# A nanobody against an Amycolatopsis anti-sigma factor antagonist

A glycine just past the end of a helix offered a patch of bare backbone on the target, the anti-sigma factor antagonist of Amycolatopsis acidicola. The binder, a 112-residue nanobody, covered this loop and a neighbouring helix. All structures and outcomes here were predicted, not measured.

Target sequence: MSEFDEVRSLPVRATDLLRVRREDSASVVVLHFTGDIDLSTAGFLAEQLRLAEESAAPPASLVADLEGVGFLGSAGLMVLARQQEQCERRGIPFLIVGSSRAVVRSIEMAGLETVLRVVPTIQEALAV

Starting nanobody: EVQLVESGGGLVQAGGSLRLSCVASGITISGDILAWYRQPPGNERDWVATISDRGTNYADSVKGRFTVSRDNAKNTLYLQMNSLEPEDTATYYCWDILKDIWGQGTLVTVSS

Predicted starting complex, target first:
Amino acid sequence: MSEFDEVRSLPVRATDLLRVRREDSASVVVLHFTGDIDLSTAGFLAEQLRLAEESAAPPASLVADLEGVGFLGSAGLMVLARQQEQCERRGIPFLIVGSSRAVVRSIEMAGLETVLRVVPTIQEALAV
Amino acid sequence: EVQLVESGGGLVQAGGSLRLSCVASGITISGDILAWYRQPPGNERDWVATISDRGTNYADSVKGRFTVSRDNAKNTLYLQMNSLEPEDTATYYCWDILKDIWGQGTLVTVSS
């Protein structure tokens, strides 16, 4: 058995690298994400946002709290942009909480700051 | 078949201009968020420009020299590159962000 085969036997699952805590109220559904959003976890991100959106009715809002996110890659940016477009069509406000350079920089470096609504704190997201 | 195909790359002298095209087939790009990225030799892929119904955004390194636009009737994304510098040498890719589809790239080489 080769050393290379031993390395391949340590798979990293999407749910092992990105966690979510959901917080519901009458007018807001908040998803608190912790971990990294990359190709391997973007599907988990998308699924959690979809489930939260399905349980929200206009005018309730959906908040993705990314304060615990250490990396936001292109696959995650695609998911967030698609979620924003879907929520906009249904009249559901979608907000992203993020103040870290990893999150803010990724959004800026893809030119998405006019597409995504990013606020620095959860308090600001809840004030909408 | 769903694809994005870039063209218009080539060799150009510093100070010159090129226009890149990205033609979509099998999908409609109207209403999408579209971007240009570039990968300099031996480096990571860098963002260049983004266009959506809300406007355009540019990386600082290309502002004032590059213009992104689209023609929905031709299902085509464009990148007009003026005042080219050797540092602009890269493979240029288009990306439909909402559909997560990348083109294969077109090589731009800027000689001094």

Numbering runs sequentially along each chain rather than by an antibody scheme. Each trial altered the incumbent, the best design up to that point, and was compared with it.

## CDR2 and the helix face

In trial 1, the interface after Arg54 to Trp and Asp100 to Glu was predicted to be far less stable. Arg54, in the binder's CDR2, had formed a salt bridge with target Glu88, and had both packed against target Val115 and hydrogen-bonded to its backbone. Asp100, in CDR3, had rested on target Met78. The variant could not be placed reliably, and the two effects were not separable.

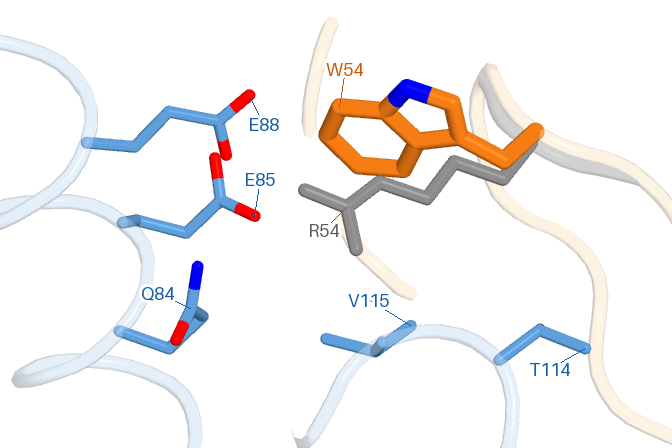
Arg54 to Trp, overlaid on the earlier pose near target Glu88 and Val115, with the old side chain gray, the new one orange and target residues blue. In every panel, a dashed line is a polar contact in that particular model; the text goes by what most predictions agree on, which may be fewer bonds.

With Arg54 to Ile alone, in trial 2, the binder's hold was expected to loosen greatly. No dependable pose emerged. Isoleucine is short and uncharged, so losing the salt bridge to target Glu88 was a likely cause.

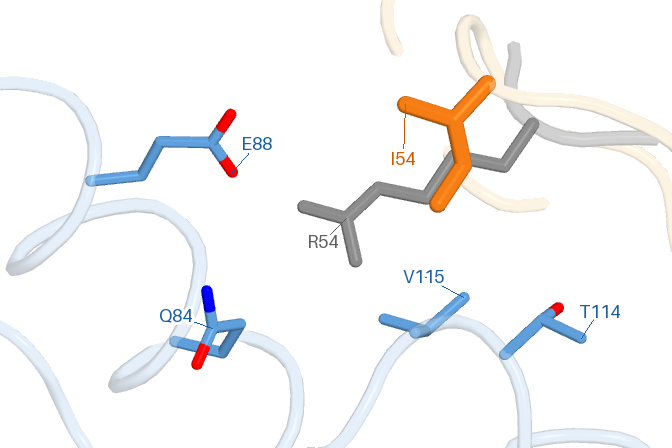
Arg54 to Ile beside target Gln84, Glu88, Thr114 and Val115.

The trial 3 variant, Ile33 to Val with Leu98 to Phe, was predicted to lose much of its affinity. Ile33, in CDR1, had touched target Val115, while Leu98, in CDR3, had lain against target Ala81, Arg82 and Glu85, its backbone hydrogen-bonded to Arg82. Shrinking one side chain and enlarging the other may have spoiled the fit, but the new pose was too uncertain to tell.

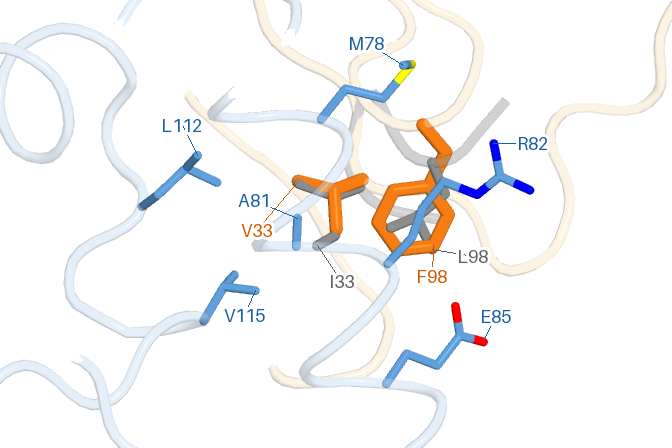
Ile33 to Val and Leu98 to Phe, with target Ala81, Arg82, Glu85 and Val115.

With Trp95 to Asn in place, in trial 4, the modelled target was engaged far worse than by the incumbent. This CDR3 tryptophan had covered target Ser74, and the variant found no convincing placement. A small amide probably could not replace the broad ring, either against the target or within the nanobody.

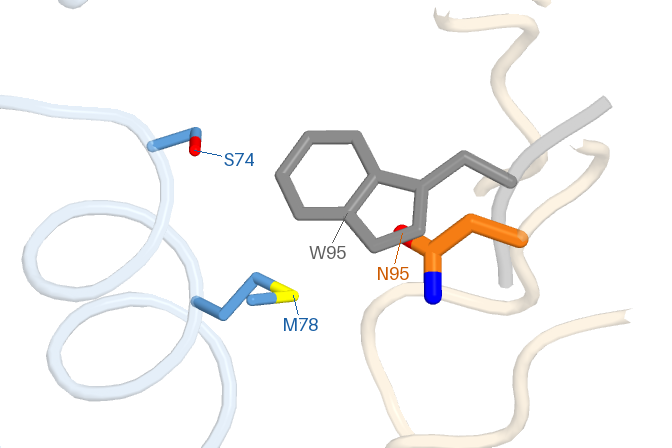
Trp95 to Asn beside target Ser74 and Met78.

## The glycine loop and the nearby glutamates

In trial 5, the model indicated that Asn57 to Ile with Asp100 to Asn strengthened the interface. Asn57, in CDR2, had touched target Gly111 and hydrogen-bonded to its backbone, whereas isoleucine leaned on target Thr114. Binder residue 100 lost its charge and stayed against target Met78. Nonpolar packing on the loop or a neutral neighbour for the methionine could each have helped. Both substitutions were carried forward in the new incumbent.

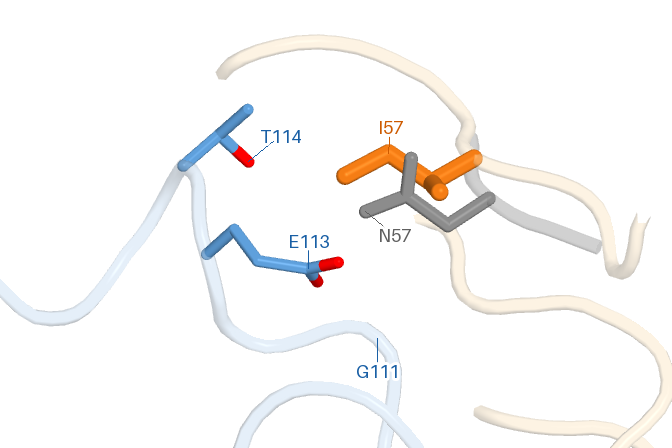
Asn57 to Ile beside target Gly111, Glu113 and Thr114.

Modelled in complex with the target, the trial 6 variant, Arg54 to Leu with Lys99 to Phe, seemed a much weaker binder. In the incumbent, Arg54 paired with both target Glu85 and Glu88 and hydrogen-bonded to the backbone of target Thr114, while Lys99, in CDR3, only grazed target Met78. Leucine could supply none of those polar bonds, which may explain why no clear pose formed.

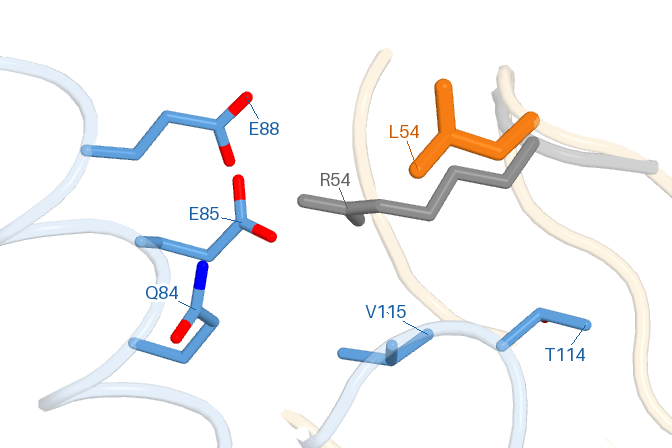
Arg54 to Leu, overlaid on the earlier pose near target Glu85, Glu88 and Thr114.

After Arg54 to Ile and Ile97 to Leu, in trial 7, the computed interface was plausibly far less stable. Ile97, in CDR3, had packed against target Leu112, and the variant's contacts were unresolved. Arg54 to Ile had already been damaging alone, so little could be inferred about Leu97.

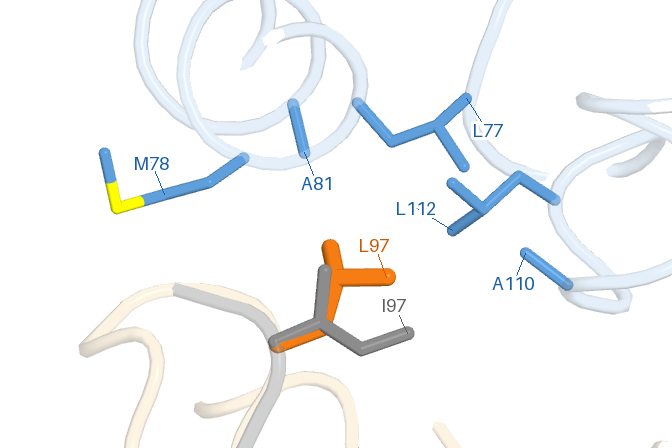
Ile97 to Leu, overlaid on the earlier pose near target Leu77, Met78 and Leu112.

When trial 8 combined Ile97 to Leu with Leu98 to Phe, the binder's hold was expected to loosen sharply. These neighbours had spanned target Leu112 and the helix around Ala81. Both stayed hydrophobic, yet no reliable pose remained, suggesting that shape mattered at one or both positions.

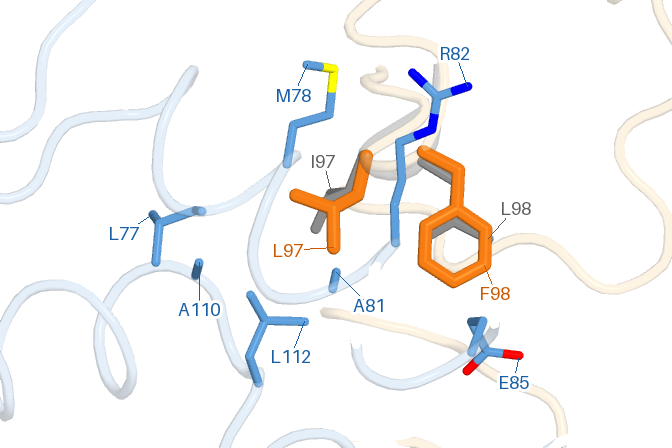
Ile97 to Leu and Leu98 to Phe, overlaid on the earlier pose near target Ala81, Arg82 and Leu112.

The Arg54 to Phe variant of trial 9 was predicted to suffer a large loss of affinity. It had no settled position on the target. An aromatic ring offered bulk but no charge to pair with target Glu85 and Glu88, so size alone was apparently insufficient.

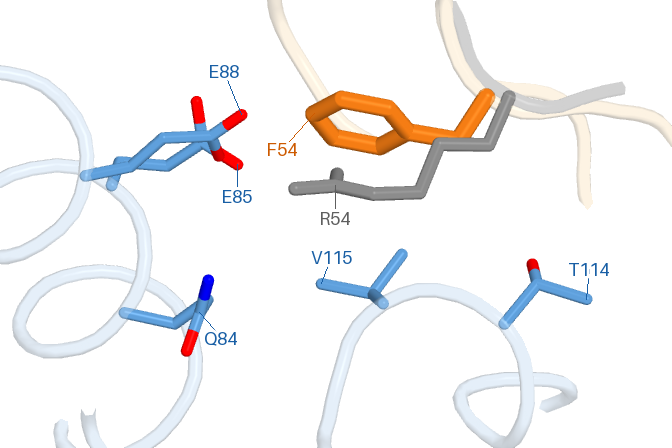
Arg54 to Phe, overlaid on the earlier pose near target Glu85, Glu88 and Val115.

## Around target Ala110, Leu112 and Val115

With Ile33 to Phe and Arg54 to Leu in place, in trial 10, predicted engagement was far worse than the incumbent's. Binder Ile33 had nestled against target Leu112 and Val115, where a ring might have been crowded. No trustworthy pose was available to check this, and losing the salt bridges of Arg54 could have been enough.

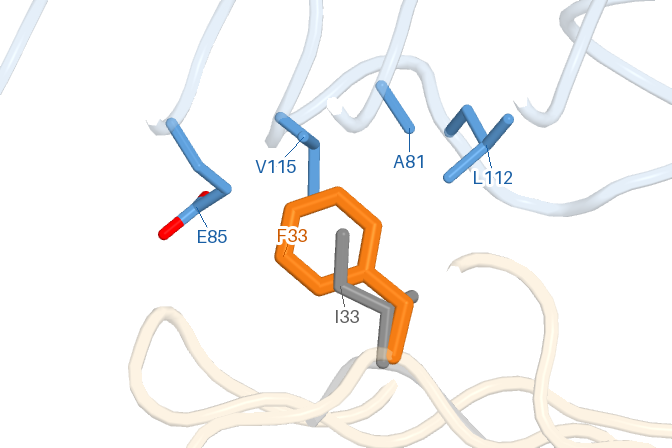
Ile33 to Phe, overlaid on the earlier pose near target Leu112 and Val115.

According to the model, Thr50 to Ile in trial 11 greatly weakened the interface. Thr50, in CDR2, had hydrogen-bonded to the backbone of target Ala110 and sat against Gly111. Isoleucine is larger and lacks the hydroxyl, probably a poor match for exposed backbone, and the variant's placement was uncertain.

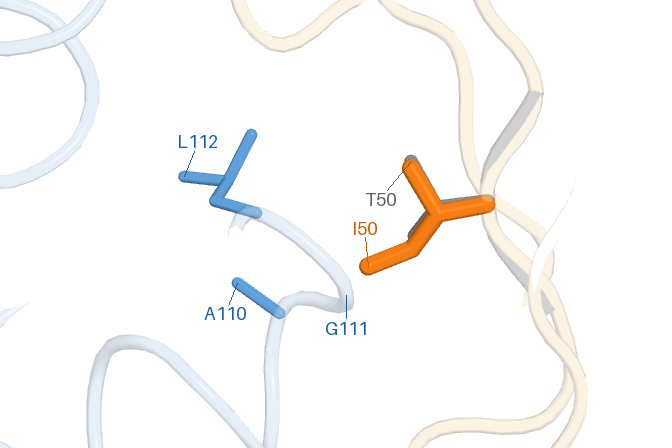
Thr50 to Ile, overlaid on the earlier pose near target Ala110, Gly111 and Leu112.

The trial 12 variant, Ile33 to Arg with Trp95 to Leu, appeared in modelling to bind much more weakly. It put a charge where the binder had met target Leu112 and Val115, and removed the ring over target Ser74. Either change could have accounted for the lack of a credible pose.

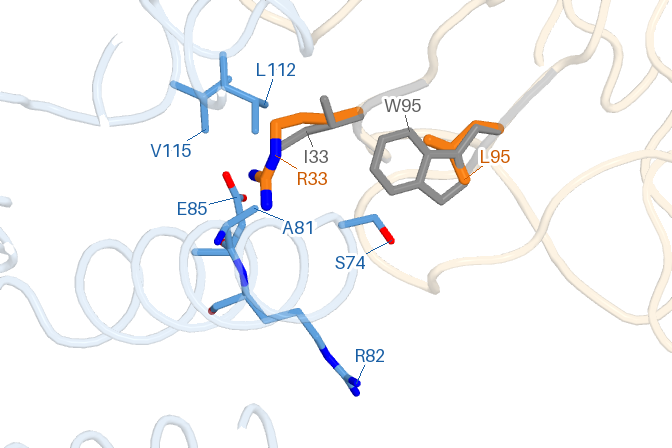
Ile33 to Arg and Trp95 to Leu, overlaid on the earlier pose near target Ser74, Leu112 and Val115.

## The rim and CDR1

The interface after Lys99 to His, in trial 13, was predicted to be more stable. Lysine had only brushed target Met78, and histidine lightly touched both Met78 and Arg82. Such faint contacts did not explain the gain, though less positive charge near the target's arginine might have helped. This variant became the incumbent.

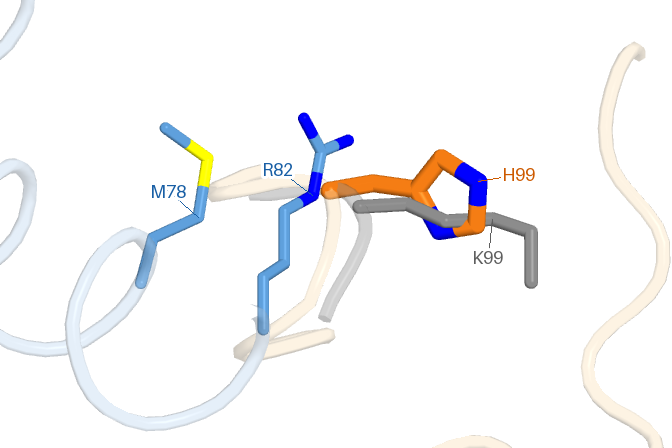
Lys99 to His beside target Met78 and Arg82.

Once Ser52 to Arg and Ile57 to Tyr were present, in trial 14, the binder's hold was expected to slacken severely. Ser52, in CDR2, had scarcely reached target Val115, and Ile57 by then lay against target Gly111 and Glu113. No firm pose was found, perhaps because the loop left too little room for one or both larger side chains.

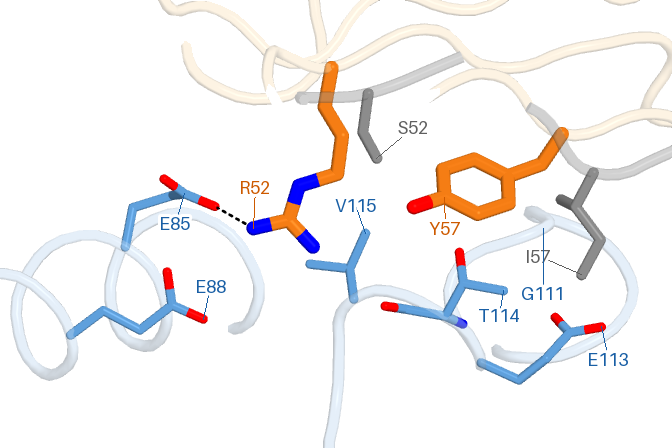
Ser52 to Arg and Ile57 to Tyr, with target Gly111, Glu113 and Val115.

The Ile33 to Val variant of trial 15 was computed to lose a great deal of affinity. Valine is just one carbon smaller, yet the complex was no longer well defined. The full reach of isoleucine seemed necessary to fill the space against target Leu112 and Val115.

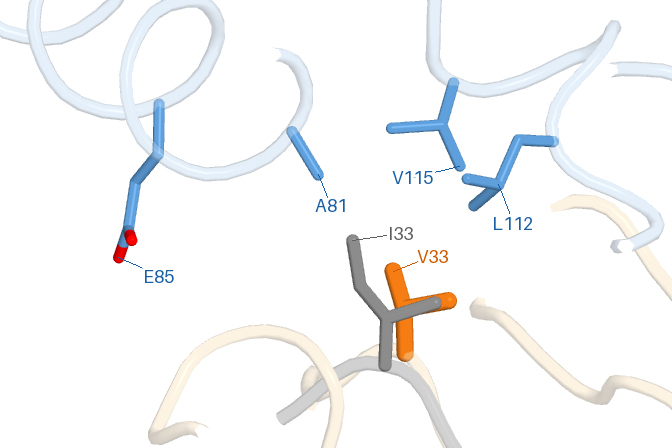
Ile33 to Val beside target Ala81, Glu85, Leu112 and Val115.

## CDR2 and the methionine contact

With Ile57 to Thr and Asn100 to Asp in place, in trial 16, the modelled target was engaged far worse than by the incumbent. Thr57 hydrogen-bonded to the backbone of target Gly111 but gave up isoleucine's packing, while Asp100 remained on target Met78. This resembled the starting arrangement, and the cost could have come from lost packing, restored charge or both.

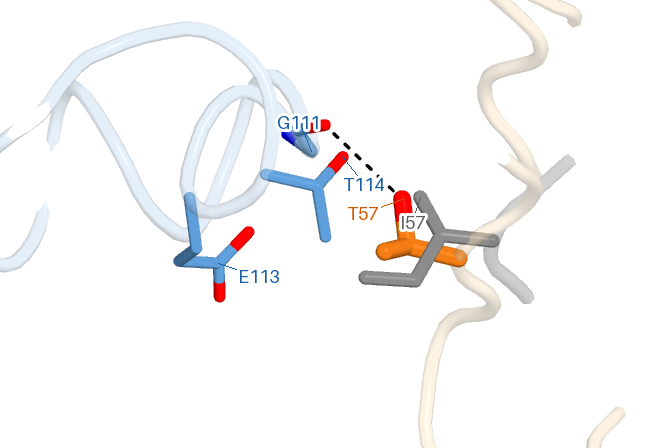
Ile57 to Thr beside target Gly111, Glu113 and Thr114.

In trial 17, the model indicated that Ile57 to Thr with Asn100 to Leu severely weakened the interface. The earlier contacts with target Gly111, Glu113 and Met78 gave way to an unreliable pose. Binder residue 100 stayed neutral this time, which cast suspicion on Thr57, although leucine could have done its own damage.

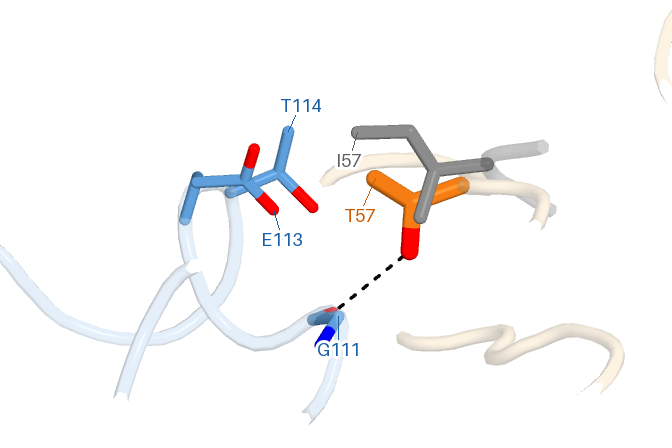
Ile57 to Thr, with target loop residues Gly111, Glu113 and Thr114.

Modelled with the target, the trial 18 variant, Asp53 to Ser with Arg54 to Lys, seemed a stronger binder. Lysine kept the salt bridge to target Glu88 and packed against Thr114, where arginine had leaned on Val115. Binder residue 53 made no lasting target contact before or after, but removing its negative charge may have suited this acidic patch. Neither substitution was tried alone, and both were kept.

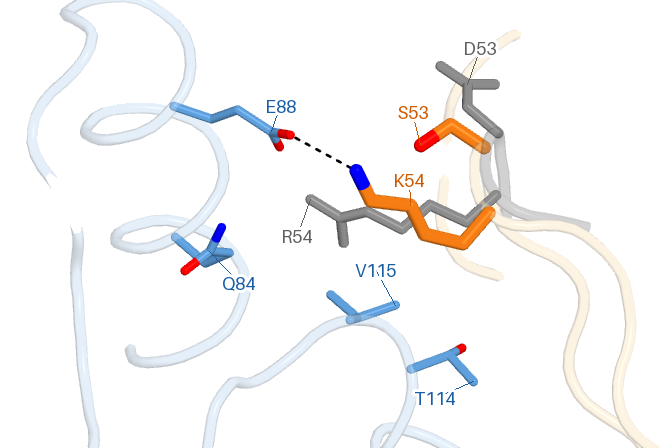
Asp53 to Ser and Arg54 to Lys, with target Glu88, Thr114 and Val115.

## The whole interface

The best design was that of trial 18, predicted to bind far better than the starting nanobody. It carried Asp53 to Ser, Arg54 to Lys, Asn57 to Ile, Lys99 to His and Asp100 to Asn.

Final sequence: EVQLVESGGGLVQAGGSLRLSCVASGITISGDILAWYRQPPGNERDWVATISSKGTIYADSVKGRFTVSRDNAKNTLYLQMNSLEPEDTATYYCWDILHNIWGQGTLVTVSS

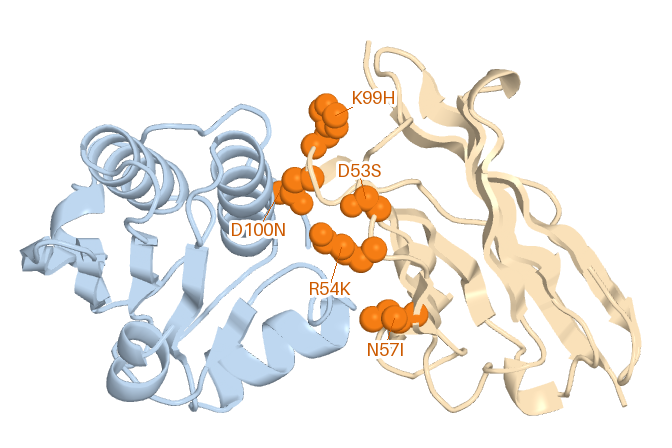
The final complex, with the target pale blue, the binder pale orange and side chains that differ from the start as orange spheres.

The predictions favored a positive side chain at binder position 54, facing target Glu88, and a small hydrogen-bonding one, Thr50, at the backbone of target Ala110. Around the target's loop they favored closely fitted aliphatic residues: binder Ile33 on Leu112 and Val115, Ile97 on Leu112, and Ile57 on Gly111 and Glu113. Two untested framework residues completed this patch, with Trp47 covering target Met109 to Gly111 and Tyr37 hydrogen-bonding to the backbone of Met109.

Along the target's helix, the favored binder kept Trp95 over Ser74 and Leu98 against Ala81, Arg82 and Glu85. It had histidine at position 99 and a neutral Asn100, which touched target Met78 and hydrogen-bonded to Ser74.

The clearest changes to avoid, on these predictions, were hydrophobic residues at binder position 54, shortening Ile33, and exchanging Thr50 for isoleucine or Trp95 for asparagine. Phe98, Leu97 and Thr57 were also suspect, though each was seen only alongside another substitution.